Side-chain edits in a nanobody against a GyrI-like domain

The target was a GyrI-like small molecule binding domain-containing protein from Bacillota: MPSDWEEKKIPASTWAVFESVGAMPDAIPKTWDRIFSEWFPSTGYEHADGPELEVYSTKGDTSSEDYRCEVWIPIVKK

The starting binder was a 120-residue nanobody (VHH): QVKLQQSGGGLVQPGGSLRLSCAASESTGNIIGIGWYRQAPGNQRELVATIISGWVYIYADSVKGRFTISRDNAKNTVYLQMNNLEPGDTAVYYCNLEEQISVDDTEDYWGQGTQVTVSS

Residues are numbered sequentially along each chain, without an antibody numbering scheme. All structures came from a model, and the effects on binding were predicted from them, never measured.

The site combined the target's strand around Trp15 to Glu19, neighbouring helical residues including Arg34, Ile35 and Trp39, and a loop containing Lys8. The binder's CDR2 lay along the strand, with Tyr57 and Tyr59 forming backbone hydrogen bonds while Trp55, Val56 and Ile58 covered a largely hydrophobic patch. The binder's framework paired with the backbone of target Lys9, and its CDR3 residues Glu98 and Asp108 formed salt bridges with target Lys8.

Step 1. Tyr57Phe + Tyr59Trp + Asn96Gln changed three binder residues at once. Tyr57 had paired with the backbone of target Val17, Tyr59 had paired with target Trp15 and rested against Val17, and Asn96 had hydrogen-bonded to target Lys8. The variant scored below the starting design. It could not be placed reliably on the target, and the loss could not be assigned to one edit.

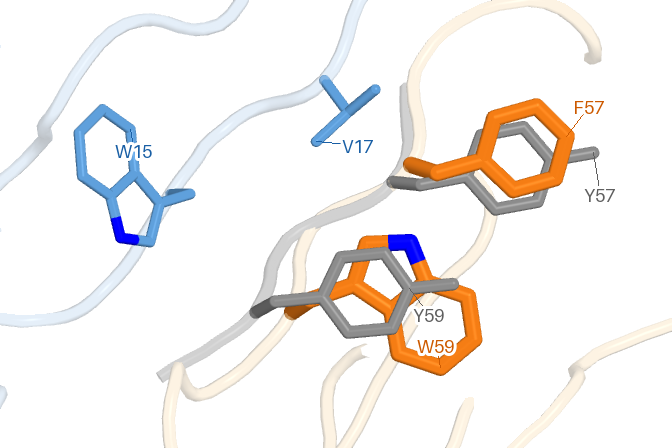
Tyr59Trp and Tyr57Phe near target Trp15 and Val17, with old side chains gray, new ones orange and target residues blue. In every panel, a dashed line is a polar contact in that particular model; the description keeps to bonds found in a majority of the models.

Step 2. Val56Leu lengthened a side chain that lay against target Phe18 and Trp39. The edit was expected to hurt, and the starting design stayed. No dependable binding geometry emerged. Leucine is hydrophobic like valine, so its extra length or different branching was the likelier problem.

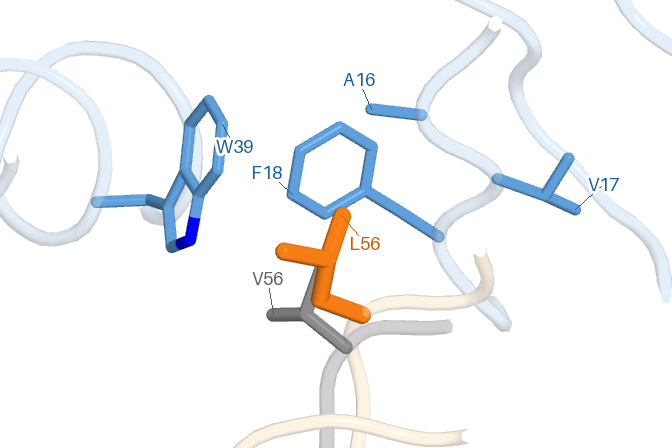
Val56Leu beside target Phe18 and Trp39.

Step 3. Val56Ile probed the same contact with target Phe18 and Trp39, keeping valine's branch at the beta carbon and adding one methyl group. By the model, this variant was less likely to bind than the starting design. Its placement was uncertain too. With leucine, it suggested that the space beside the two rings had little room for another carbon.

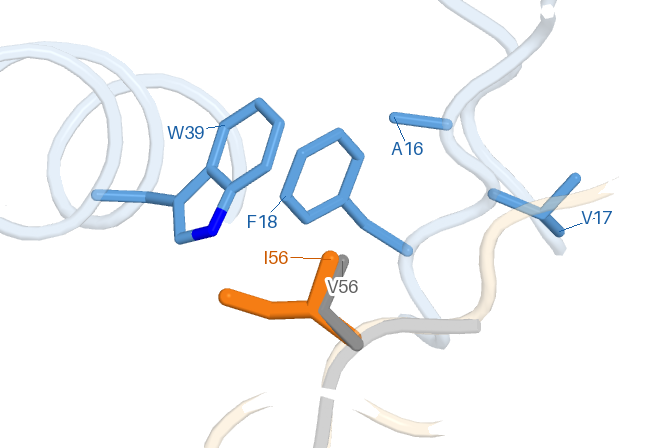
Val56Ile with target Ala16, Val17, Phe18 and Trp39.

Step 4. Val56Thr + Ile58Leu altered the valine against target Phe18 and Trp39 and the isoleucine against target Ala16, Trp39 and Ile75. The modelled interface improved, and the pair became the running best. Thr56, about the size of valine, kept both aromatic contacts, whereas Leu58 touched only Ala16. Binder Trp55 gained a backbone hydrogen bond to target Glu19 and contact with target Ile35. The pair may have let CDR2 settle better along the strand, although neither edit was tested alone.

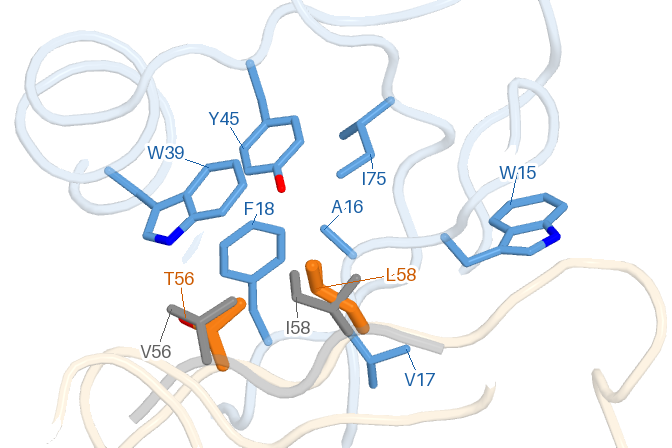
Ile58Leu and Val56Thr among target Ala16, Phe18, Trp39, Tyr45 and Ile75.

Step 5. Asn96Gly + Glu98Lys replaced two partners of target Lys8, one a hydrogen bond and the other a salt bridge. The variant scored far below the running best and had no reliable placement. Glycine cannot supply asparagine's side-chain hydrogen bond, and a lysine would tend to repel Lys8. Either change, or both, could have caused the drop.

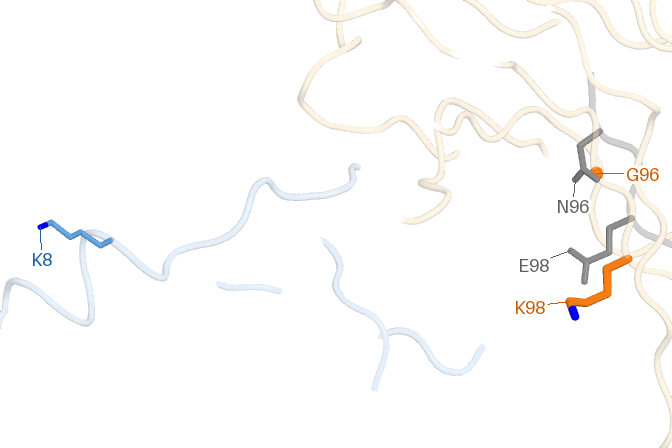
Glu98Lys and Asn96Gly near target Lys8.

Step 6. Leu58Tyr put a phenol ring where leucine had touched target Ala16. This was expected to hurt greatly, so Leu58 remained. The model found no convincing arrangement of the complex. A long, rigid ring with a polar tip probably fitted poorly into the hydrophobic space bordered by target Ala16, Trp39 and Ile75.

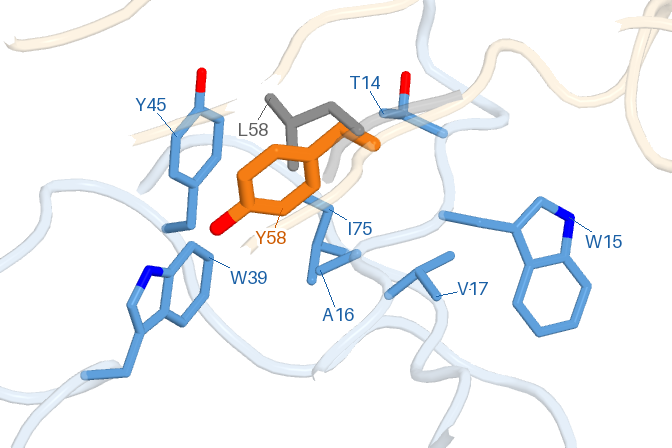
Leu58Tyr, overlaid on the earlier design's pose, with target Ala16, Trp39, Tyr45 and Ile75.

Step 7. Trp55Tyr + Thr56Val + Tyr59Ile revised three CDR2 positions. Trp55 had touched target Phe18, Arg34 and Ile35 and paired with Glu19; Thr56 had touched target Phe18 and Trp39; Tyr59 had paired with target Trp15 and touched Val17 and Trp72. The combination was more likely to bind, by the model, and became the running best. The backbone bonds survived, Tyr55 gave up Ile35, Ile59 gave up Val17, and binder Leu58 gained target Trp39. Valine may have suited its aromatic neighbours better than polar threonine, and beta-branched isoleucine favors strand geometry, but the individual contributions were unresolved.

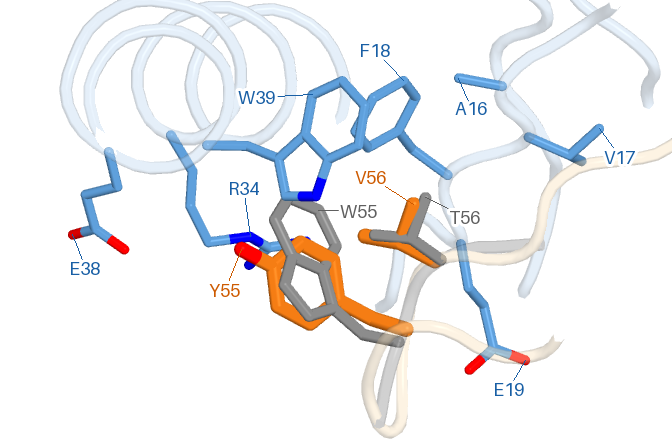
Trp55Tyr and Thr56Val near target Phe18, Glu19, Arg34 and Trp39.

Step 8. Val56Phe + Leu58Phe introduced two rings. Val56 had lain against target Phe18 and Trp39, and Leu58 by now reached target Ala16, Trp39, Tyr45 and Ile75. The modelled interface deteriorated sharply, leaving no trustworthy pose. Alternate residues of a strand point the same way, so both rings probably crowded the same patch.

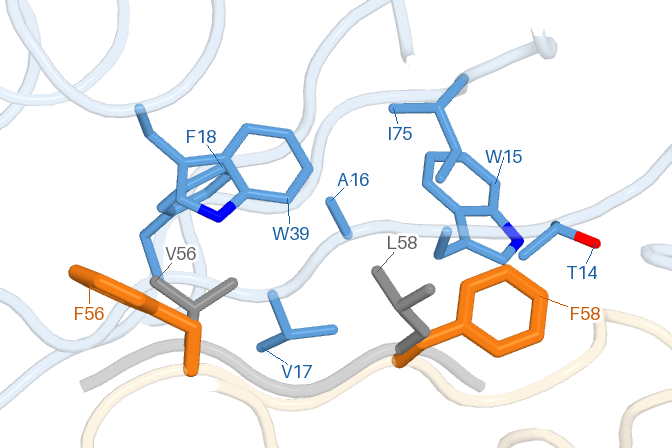
Leu58Phe and Val56Phe, overlaid on the earlier design's pose, with target Ala16, Phe18, Trp39 and Ile75.

Step 9. Val56Phe alone replaced the valine against target Phe18 and Trp39. It scored below the running best. The ring touched target Ala16, Phe18 and Thr43 but not Trp39, and binder Tyr55 lost its hold on target Phe18, Glu19 and Arg34. Bulk at position 56 apparently displaced its neighbour. The larger loss in step 8 implied that Phe58 had added a penalty of its own.

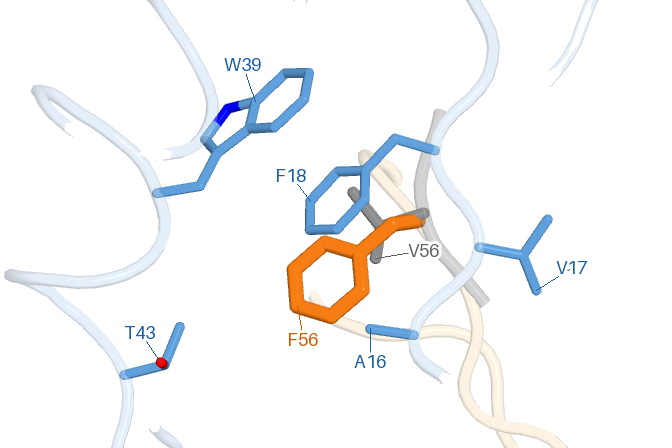
Val56Phe with target Ala16, Phe18, Trp39 and Thr43.

Step 10. Ile59Trp + Asn96Tyr enlarged two residues. Ile59 had paired with target Trp15 and leaned on Trp72, while Asn96 had hydrogen-bonded to target Lys8. By the model, the variant was much less likely to bind, and its position on the target was unresolved. Crowding was plausible, but here, as in step 1, Trp59 came with an edit at 96, so neither could be blamed separately.

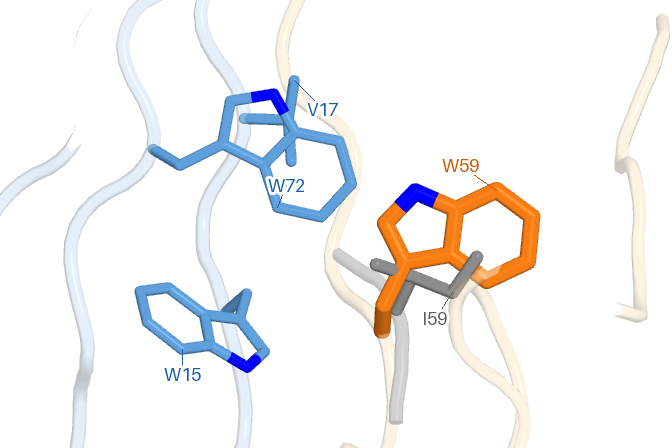
Ile59Trp near target Trp15, Val17 and Trp72.

Step 11. Gly54Ala + Tyr57Gly changed a glycine that grazed target Glu19 and a tyrosine that both paired with and lay against target Val17. The pair was expected to hurt. Ala54 still only brushed Glu19, and Gly57 kept the backbone bond without the packing. Binder Tyr55 traded target Phe18 and Arg34 for Val21, and binder Leu58 lost target Trp39. Moving a flexible glycine from the turn into the strand may have unsettled CDR2.

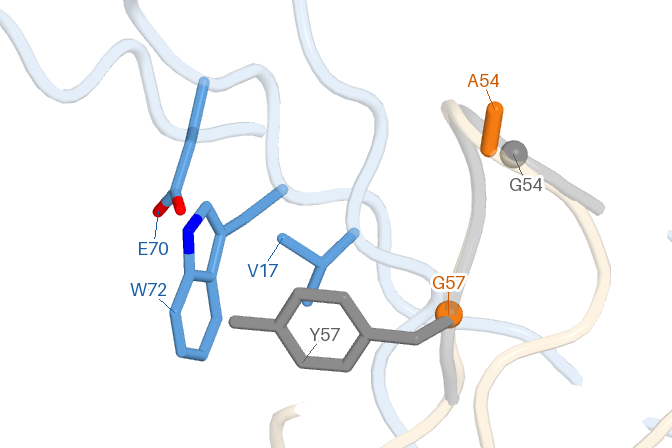
Tyr57Gly and Gly54Ala, with target Val17, Glu70 and Trp72.

Step 12. Ile52Val + Tyr57Glu + Asp108Glu altered a marginal contact with target Trp39, the tyrosine on target Val17 and a salt bridge to target Lys8. The modelled interface deteriorated. Val52 packed against Trp39, binder Ser53 hydrogen-bonded to it, and binder Glu46 reached target Pro11. However, Glu57 kept only its backbone bond, and binder Tyr55 lost target Phe18, Glu19 and Arg34. Glu108 retained the salt bridge but approached the like-charged target Glu7. Lost packing and repulsion may have outweighed the gains.

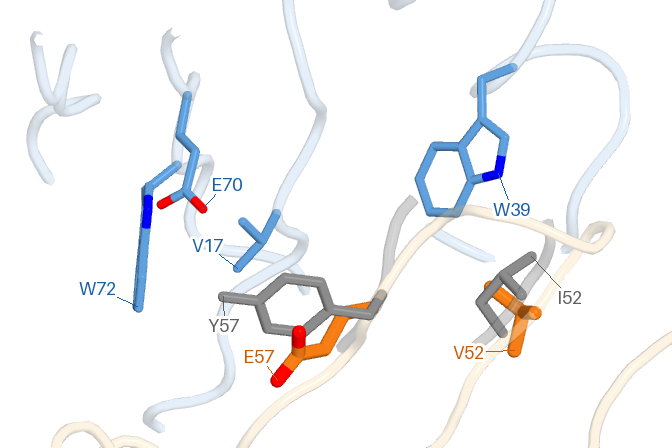
Tyr57Glu and Ile52Val with target Val17, Trp39, Glu70 and Trp72.

Step 13. Tyr55Asn removed a ring that touched target Phe18 and Arg34, at a position whose backbone paired with target Glu19. The variant scored about level with the running best, which was retained. Asn55 made no persistent target contact, and binder Glu46 lost its contact with target Lys9. These losses did not explain the even result, which suggested that tyrosine had been contributing little.

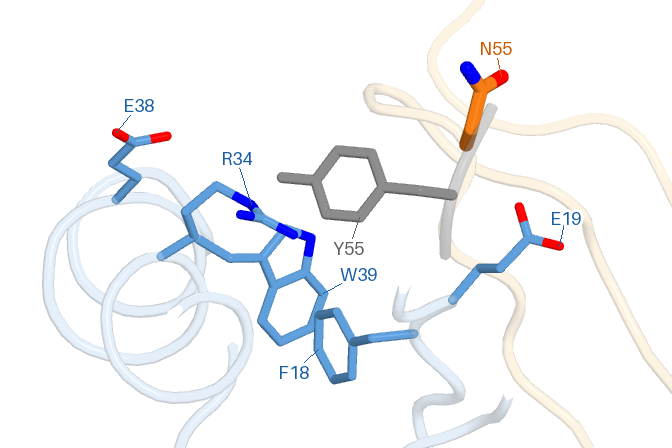
Tyr55Asn near target Phe18, Glu19 and Arg34.

Step 14. Tyr55Trp restored the original residue in place of the tyrosine that met target Phe18, Glu19 and Arg34. The edit was expected to help, and it entered the running best. Trp55 kept those contacts and added target Ile35. The larger indole probably covered hydrophobic surface that neither tyrosine nor asparagine could reach. This also suggested that the gain in step 7 had come from its other edits.

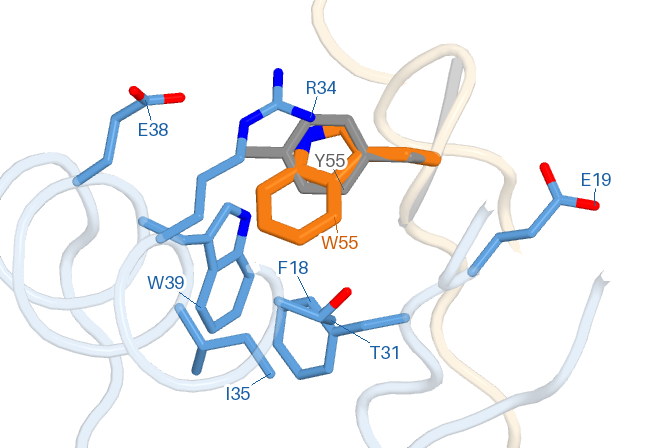
Tyr55Trp with target Phe18, Glu19, Arg34 and Ile35.

Step 15. Val56Phe + Leu58Ile + Ile59Met changed the valine on target Phe18 and Trp39, the leucine among target Ala16, Trp39, Tyr45 and Ile75, and the isoleucine that paired with target Trp15 and touched Trp72. The result scored far below the running best. Phe56 added Ala16 and binder Leu47 gained target Pro11, but Ile58 lacked Trp39 and Tyr45, and Met59 lacked Trp72. Binder Trp55 lost target Glu19 and Ile35. That echoed the displacement seen with Phe56 alone, and thinner packing at 58 and 59 may have compounded it.

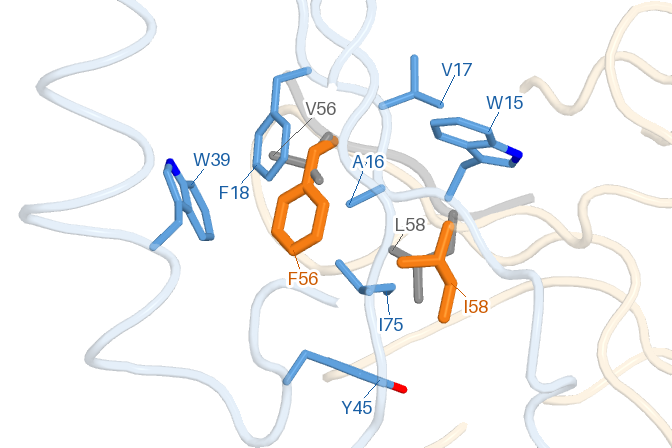
Leu58Ile and Val56Phe among target Ala16, Phe18, Trp39, Tyr45 and Ile75.

Step 16. Gln100Arg changed a CDR3 residue that had no lasting contact with the target. The modelled interface was essentially unchanged, and the edit was not kept. Arg100 found no steady partner either, so its added charge probably had little to act on.

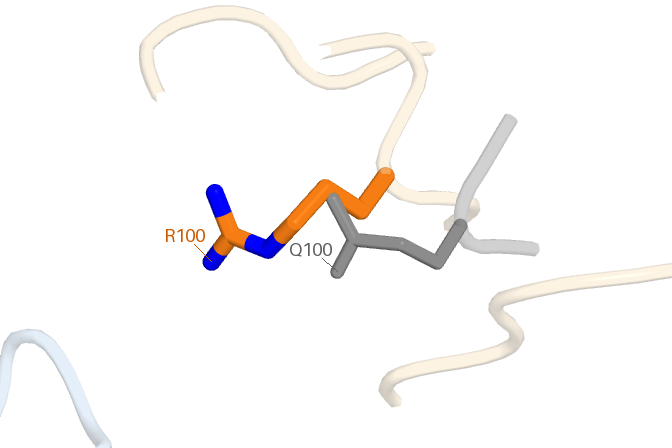
Gln100Arg, with no target residue close enough to be drawn.

The best design overall came from step 14: QVKLQQSGGGLVQPGGSLRLSCAASESTGNIIGIGWYRQAPGNQRELVATIISGWVYLIADSVKGRFTISRDNAKNTVYLQMNNLEPGDTAVYYCNLEEQISVDDTEDYWGQGTQVTVSS

It differed from the start only by Ile58Leu + Tyr59Ile, yet by the model it was far more likely to bind, and its interface was predicted with confidence.

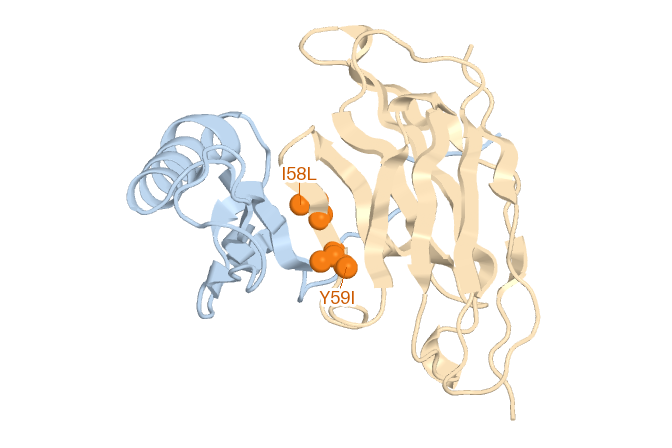
The whole final complex, with the target pale blue, the binder pale orange and the side chains that differ from the start as orange spheres.

The predictions favored a binder whose CDR2 paired with the target backbone at Trp15, Val17 and Glu19, with side chains sized to their surroundings. Binder position 55 did best with tryptophan, which reached target Phe18, Arg34 and Ile35. Position 56 needed a small branched residue, valine or perhaps threonine, against target Phe18 and Trp39. The favored design also held Tyr57 over target Val17, Leu58 in the target's hydrophobic pocket of Ala16, Trp39, Tyr45 and Ile75, and Ile59 against target Trp72, although the evidence for these three came mostly from combined edits.

Beyond CDR2, the favored interface kept the binder's Glu98 and Asp108 beside target Lys8, along with framework contacts that were never varied: Arg45 and Leu47 at the target's loop backbone, and Asp61 and Lys64 around target Trp15. The predictions argued against anything larger than valine at binder position 56 and against aromatic rings at 58. More tentatively, they discouraged replacing the binder's Tyr57 or Asn96, putting positive charge beside target Lys8, or extending an acid toward target Glu7.